The target was coiled-coil-helix-coiled-coil-helix domain-containing protein 7 from Polyphaga, possibly a single domain of it: MKNKDAETLNPCLKEQEQTYKCFHENNFDKDACQLHIENYKTCKAFWNSVRSDRRRKGIYPLLPPVEEREHIKKEYLQAK

The starting binder was a nanobody: EVQLVESGGGLVQAGGSLRLSCVASGISSNLDFMAWYRQPPGNERDWVATILGGETAYADSVKGRFTVSRDNAKNTLYLQMNSLEPEDTATYYCWDGLRDIWGQGTLVTVSS

Co-folded model of the target and the binder:
Amino acid sequence: MKNKDAETLNPCLKEQEQTYKCFHENNFDKDACQLHIENYKTCKAFWNSVRSDRRRKGIYPLLPPVEEREHIKKEYLQAK
Amino acid sequence: EVQLVESGGGLVQAGGSLRLSCVASGISSNLDFMAWYRQPPGNERDWVATILGGETAYADSVKGRFTVSRDNAKNTLYLQMNSLEPEDTATYYCWDGLRDIWGQGTLVTVSS
């Protein structure tokens, strides 16, 4: 799988990579990497909620294209 | 309430194999971020293996001998342990990284 294909399918790829980077730097000590773990967890939760909202509204694709994600993220966070 | 239950531990001779299981009850089937840790007698808990987002990583001491995998249909995480050595003796714990919960552990004893 090429990096572009992974980014397309995983909206939290950077957060995942940052978590692994922290693990490699800290001998996989989860307590040392708690901030990155929470960031990954928050990212996953956010995009799952976006998928659910779009399904309810009949908007496809459920996961927005990469180039639209910054805009859509801004819309959802501001609506709160 | 979500719980993790490890099983499959026991006494095994050096060079032998064991397969550990970690069943996640009360949750959906996506075991996206899971890990195995182990605590040797009288020592601190050490990292063994991780699955995060489909990527796997292993401690140097177990590479080539241990394999982590999952079966989302059964909500089960596995650790296949081959070529076991006495230094692999420990209580093995699974950890769910998204929920930050631990199992109760399963004891593995490797005799020389």

The site was mostly helical, with Tyr20, Phe23, Ile37 and Tyr40 offering a largely hydrophobic surface, joined by the loop residue Phe28 and by Lys30, Lys41 and Lys44. The nanobody met it with all three CDRs and its framework residues Tyr37, Trp47 and Trp102. Numbering is sequential along each chain, not by an antibody scheme. All structures and binding effects described here were computed, not measured.

Trial 1 combined Asp32→Glu, Gly53→Ile and Asp100→Ser in the binder, and predicted affinity was much lower. Asp32, in CDR1, had hydrogen-bonded to the target's Tyr40 and paired with Lys44, while Asp100, in CDR3, had paired with Lys30. Gly53, in CDR2, had only grazed Gln16 and Tyr40. No reliable pose emerged, and the blame could not be divided.

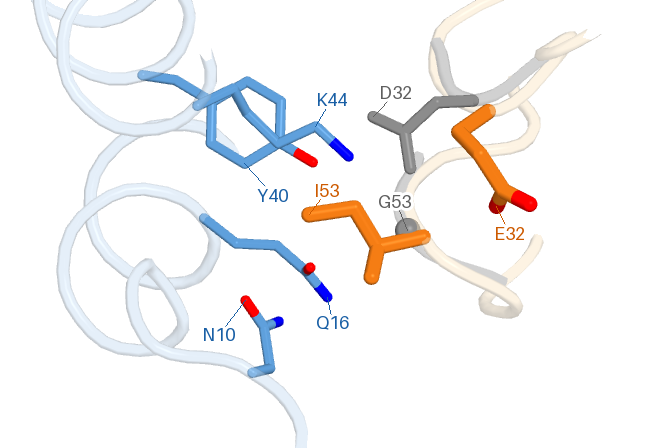
Asp32→Glu and Gly53→Ile overlaid on the earlier pose near Gln16, Tyr40 and Lys44, with old side chains gray, new ones orange and target residues blue. Throughout, dashed lines are the polar contacts of just the one model drawn; the text goes by what most predictions agree on, which may be fewer bonds.

In trial 2, Ile51→Leu left predicted affinity essentially unchanged. Either isomer at this CDR2 position merely brushed the target's Tyr20, so its shape probably mattered little. Ile51 stayed.

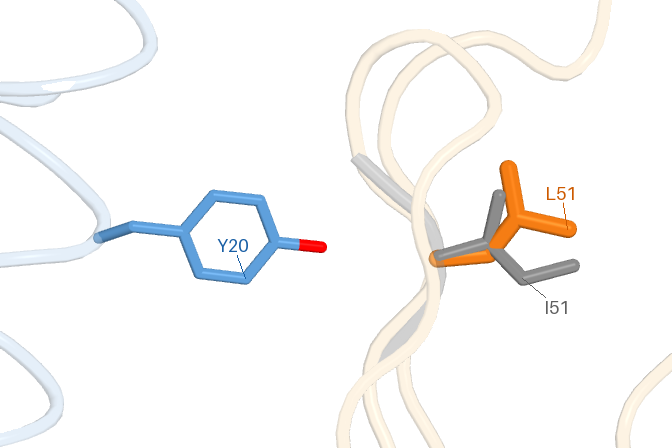
Ile51→Leu beside the target's Tyr20.

With Glu55→Leu in trial 3, the modelled interface deteriorated. This CDR2 glutamate had rested against the target's Tyr20 and made a backbone hydrogen bond to it. Leucine could not be placed with confidence; a long side chain with a polar tip may suit the spot better.

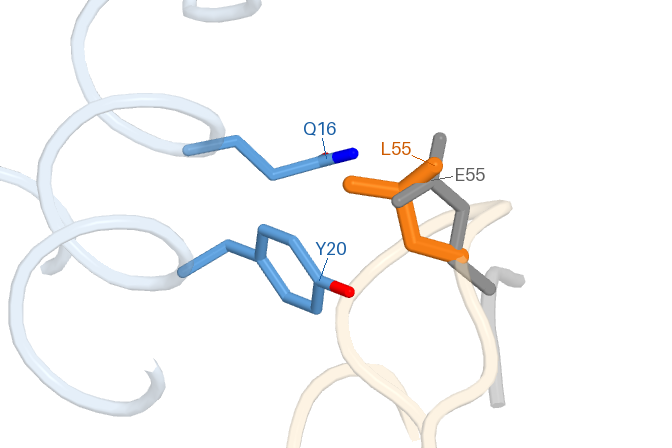
Glu55→Leu with the target's Gln16 and Tyr20.

Trial 4 brought Thr50→Leu, Gly53→Tyr and Trp95→Asn, and was predicted to bind far more weakly. The two CDR2 positions had hardly touched the target, whereas Trp95, in CDR3, had lain against its Lys30. Losing that ring or crowding CDR2 could have been responsible, but there was no dependable pose to check.

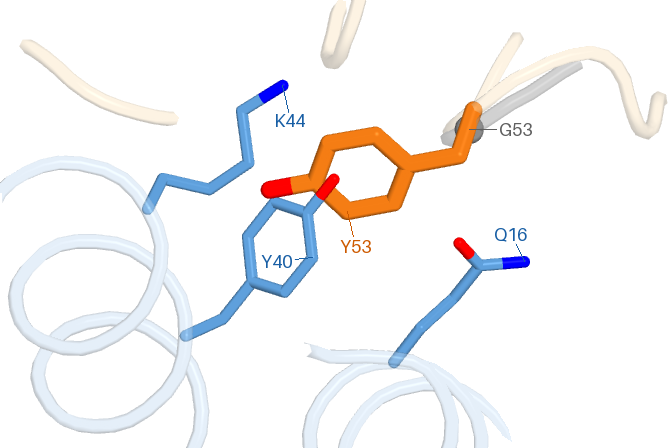
Gly53→Tyr superimposed on the earlier pose, with the target's Gln16, Tyr40 and Lys44.

Ala57→Leu, in trial 5, lowered predicted affinity. The CDR2 alanine had sat against the target's Phe28. Leucine is chemically a reasonable partner for that ring, yet its pose was uncertain, perhaps because its branched shape fitted poorly.

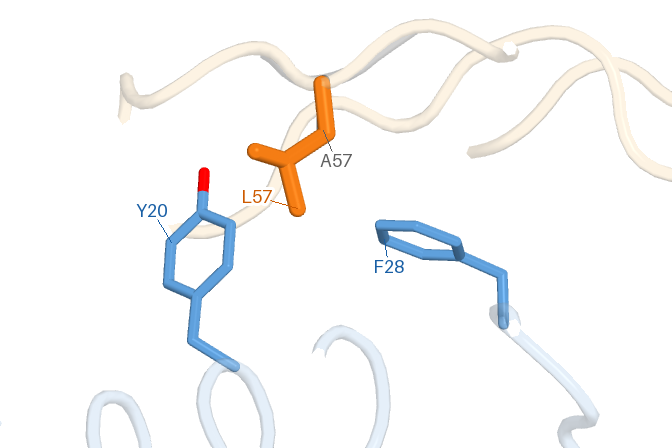
Ala57→Leu near the target's Tyr20 and Phe28.

Trial 6 introduced Glu55→Arg, Ala57→Met and Asp100→Glu, and the modelled interface improved. Arg55 still lay on the target's Tyr20 and added a salt bridge to Glu17. Met57, unbranched and flexible, reached beyond Phe28 to Tyr20 and Phe23. Glu100 exchanged the salt bridge with Lys30 for one with Lys41 and hydrogen-bonded to Gln34, though it came close to the like-charged Glu38.

Elsewhere, the binder's Tyr37 settled against Lys30 and its Leu52 against Phe23, while Leu52 and Leu98 lost their backbone hydrogen bonds to Tyr20 and Lys41. No single edit could be credited, and all three entered the working design.

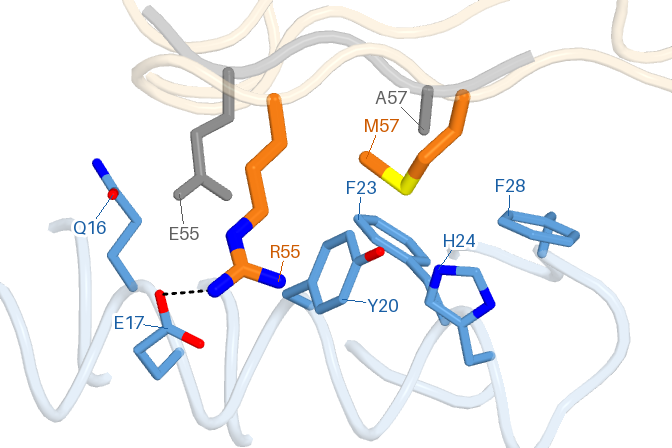
Ala57→Met and Glu55→Arg with the target's Glu17, Tyr20, Phe23 and Phe28.

In trial 7, Phe33→Lys, Leu52→Ile and Arg55→Tyr sharply reduced predicted affinity. Phe33, in CDR1, had covered the target's Phe23 and Ile37, and Leu52 had nestled among Gln16, Thr19, Tyr20, Phe23 and Tyr40. The variant, which had no trustworthy pose, put a charge at a hydrophobic contact, reshaped another and removed Glu17's partner.

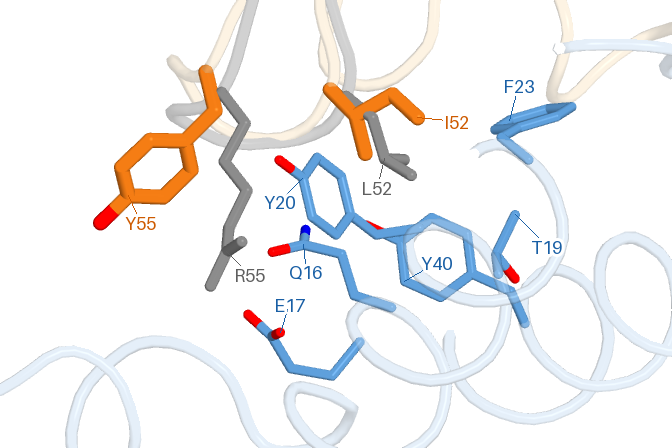
Leu52→Ile and Arg55→Tyr laid over the earlier pose, with the target's Glu17, Tyr20, Phe23 and Tyr40.

Trial 8 made the single edit Glu100→Gln, and predicted affinity rose. The amide kept the hydrogen bond to the target's Gln34 while shedding both the salt bridge to Lys41 and the repulsion from Glu38. Relief of that repulsion apparently outweighed the lost pairing. Gln100 joined the working design.

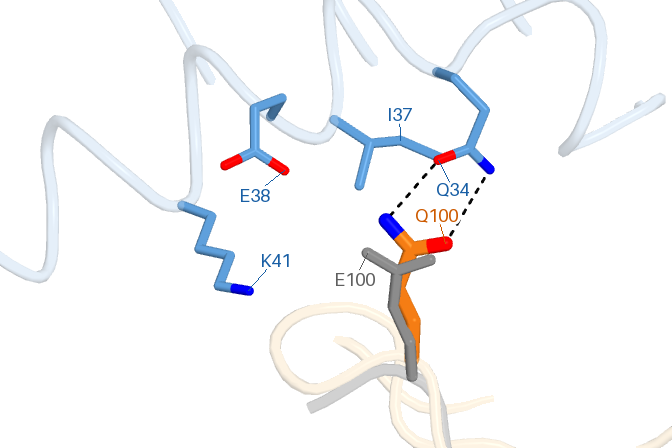
Glu100→Gln among the target's Gln34, Ile37, Glu38 and Lys41.

For trial 9, Asp32→Tyr, Leu52→Tyr and Trp95→Leu together made the modelled interface deteriorate severely. Asp32 had been touching and hydrogen-bonding to the target's Tyr40, Leu52 had been closely surrounded, and Trp95 had rested on Lys30. Two new rings may have been too bulky, although no credible pose showed it.

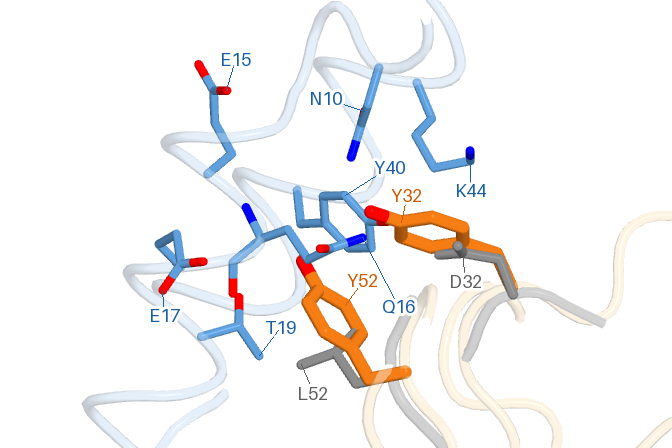
Leu52→Tyr and Asp32→Tyr overlaid on the earlier pose near the target's Gln16, Thr19, Tyr40 and Lys44.

Trial 10, carrying Asp32→Ile, Gly53→Leu and Gln100→Arg, was predicted to bind much more weakly. Isoleucine could not reproduce Asp32's side-chain hydrogen bond to the target's Tyr40, leucine added bulk near Gln16, and arginine replaced Gln34's neutral partner with a positive charge near Lys41. Without a settled pose, these remained possible causes only.

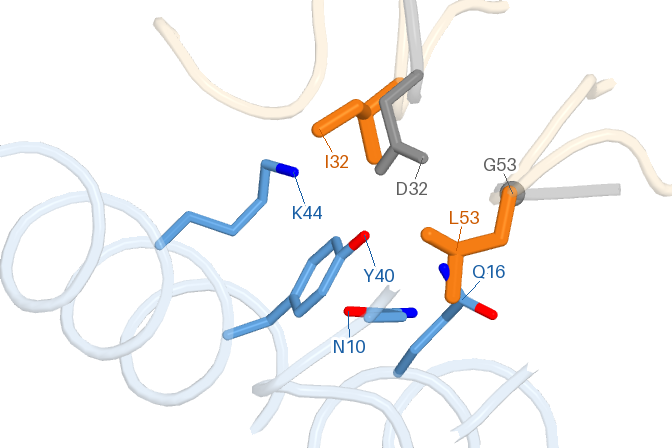
Asp32→Ile and Gly53→Leu set onto the earlier pose, with the target's Gln16, Tyr40 and Lys44.

Phe33→Val alone, in trial 11, left predicted affinity far lower. The phenyl ring had contacted the target's Thr19, Phe23 and Ile37. Valine gave no convincing pose and, although hydrophobic, was probably too short to fill that space.

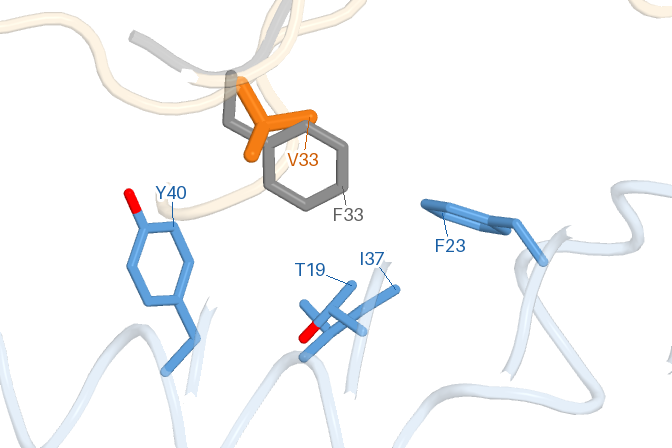
Phe33→Val superimposed on the earlier pose beside the target's Thr19, Phe23 and Ile37.

Trial 12 tested Asp32→Thr, Phe33→Thr and Gly53→Tyr, and the modelled interface deteriorated greatly. The pose was again unresolved. Threonine at 33 is about as short as valine and more polar, so it plausibly failed to cover the target's Phe23 and Ile37, but the other edits may also have contributed.

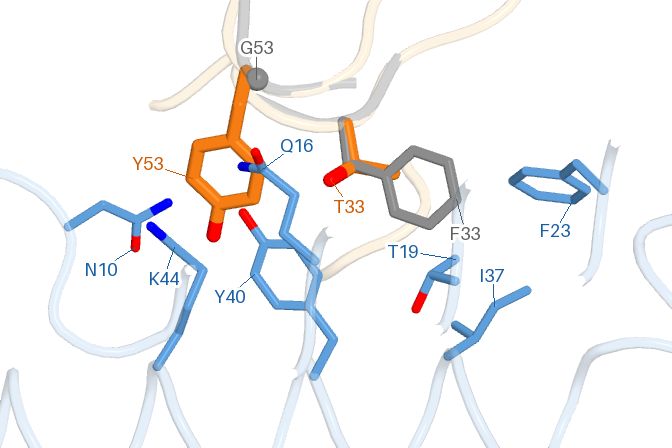
Gly53→Tyr and Phe33→Thr laid over the earlier pose, with the target's Gln16, Phe23, Ile37 and Tyr40.

With Phe33→Leu, Gly54→Leu and Leu98→Phe, trial 13 was predicted to bind more tightly. Leu33 let go of the target's Thr19 but still reached Phe23 and Ile37, so an aromatic ring was not required there. Leu54, in CDR2, just grazed Gln16, where glycine had made no lasting contact. Phe98, in CDR3, kept leucine's packing on Tyr40, Lys41 and Lys44 and restored the backbone hydrogen bond to Lys41.

Meanwhile, the binder's Asp32 traded its hydrogen bond to Tyr40 for a salt bridge with Lys44. The three edits were carried forward together, their separate contributions unknown.

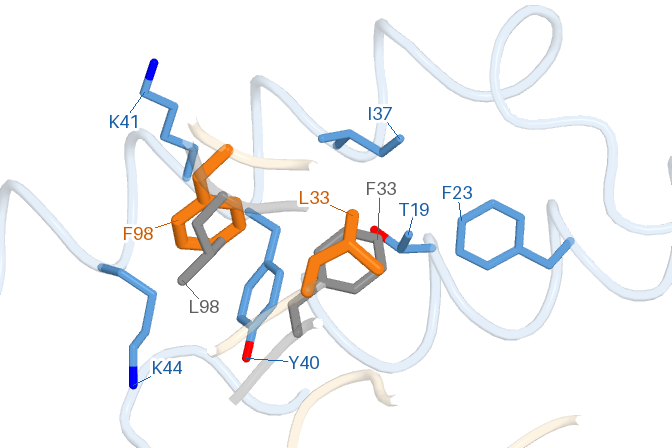
Leu98→Phe and Phe33→Leu with the target's Phe23, Ile37, Tyr40, Lys41 and Lys44.

In trial 14, Trp95→Phe caused a large drop in predicted affinity. Tryptophan had packed against the target's Lys30, whereas phenylalanine held no steady contact. The larger indole probably supplied the reach needed to meet the lysine.

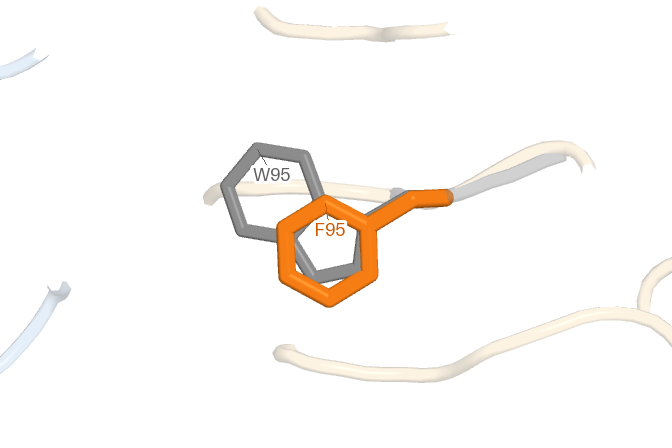
Trp95→Phe with the old binder laid onto the new pose and no target residue close enough to draw.

Trial 15 reverted three positions, Arg55→Glu, Phe98→Leu and Gln100→Asp, and the modelled interface deteriorated. Glu55 still leaned on the target's Tyr20 but lost arginine's hydrogen bond to it and the salt bridge to Glu17. Asp100 left Gln34 for Lys30, and the binder's Tyr37 came away from that lysine. Leu98 retained phenylalanine's contacts, including the backbone hydrogen bond, which suggested, without proving, that the cost lay at 55 or 100.

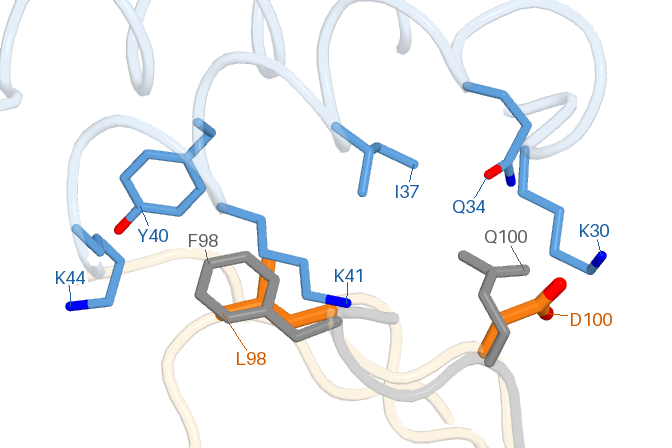
Phe98→Leu and Gln100→Asp with the target's Lys30, Gln34, Tyr40, Lys41 and Lys44.

Leu33→Lys, in trial 16, was predicted to bind far more weakly. No reliable pose replaced leucine's packing on the target's Phe23 and Ile37. Lysine had the length, but burying its charge against those residues would probably be costly.

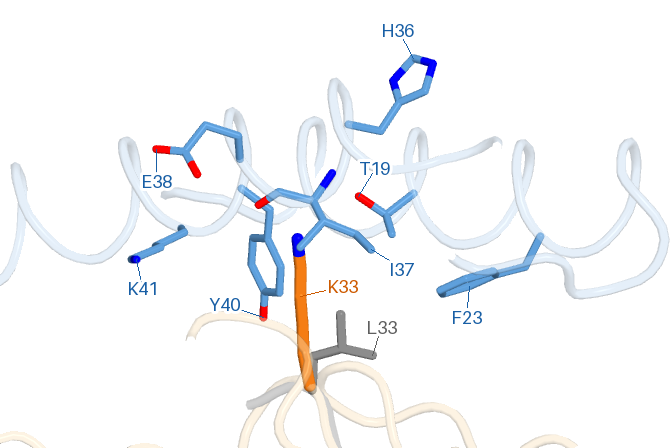
Leu33→Lys overlaid on the earlier pose near the target's Phe23, Ile37 and Tyr40.

Trial 17 isolated Asp32→Tyr, and predicted affinity fell steeply. The aspartate had paired with the target's Lys44, and the tyrosine variant could not be confidently positioned. Lost charge, added bulk or both could explain it.

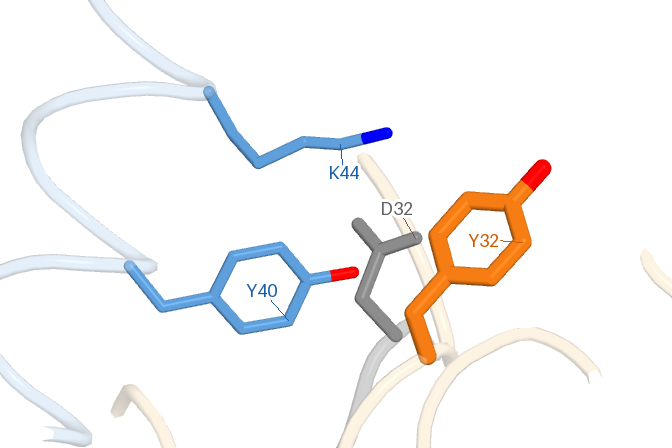
Asp32→Tyr set onto the earlier pose beside the target's Tyr40 and Lys44.

In trial 18, Asp32→Tyr, Trp95→Glu and Phe98→Trp made the modelled interface much worse. The edits removed the partner of the target's Lys44, took the indole off Lys30 and enlarged the ring against Tyr40 and Lys41. No dependable pose resulted, and since Tyr32 alone had been so damaging, little could be concluded about the other two.

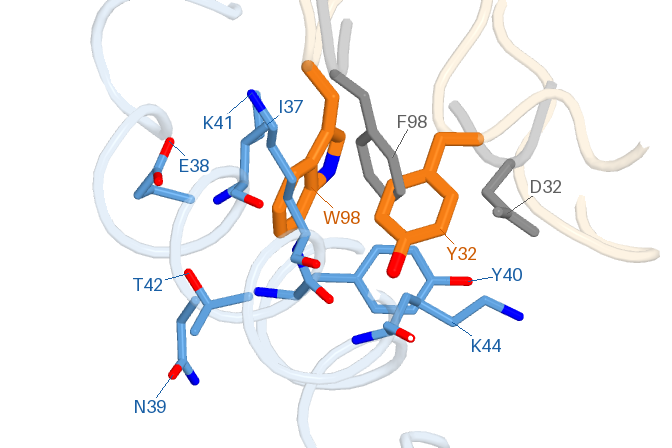
Phe98→Trp and Asp32→Tyr superimposed on the earlier pose, with the target's Tyr40, Lys41 and Lys44.

The best design overall was that of trial 13, carrying Leu33, Leu54, Arg55, Met57, Phe98 and Gln100. It had a confidently modelled interface and was predicted to bind far more tightly than the start: EVQLVESGGGLVQAGGSLRLSCVASGISSNLDLMAWYRQPPGNERDWVATILGLRTMYADSVKGRFTVSRDNAKNTLYLQMNSLEPEDTATYYCWDGFRQIWGQGTLVTVSS

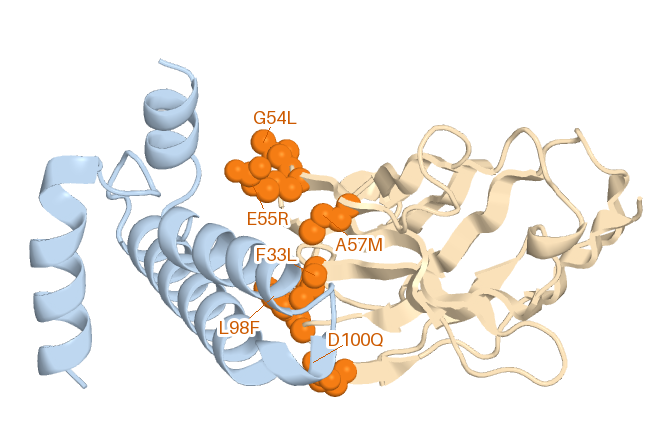
The whole final complex, with the target pale blue, the binder pale orange and side chains that differ from the start as orange spheres.

The predictions favored a hydrophobic center on the binder: leucine or phenylalanine at 33 against the target's Phe23 and Ile37, Leu52 between Tyr20 and Tyr40, flexible Met57 across Tyr20, Phe23, His24 and Phe28, and Trp47 on Phe28. Aromatic residues met the lysines, with Trp95, Tyr37 and Trp102 on Lys30, and Phe98 on Tyr40, Lys41 and Lys44, where leucine made the same contacts. The favored polar partners were Asp32 for Lys44, Arg55 for Glu17 and a neutral Gln100 for Gln34.

They disfavored a short or charged side chain at binder position 33, a smaller ring at 95, tyrosine at 32, leucine at 55 or 57, and glutamate at 100 beside the target's Glu38. Every replacement of Gly53 or Leu52 also fared poorly, but always alongside other edits, so the case for keeping those two was less certain.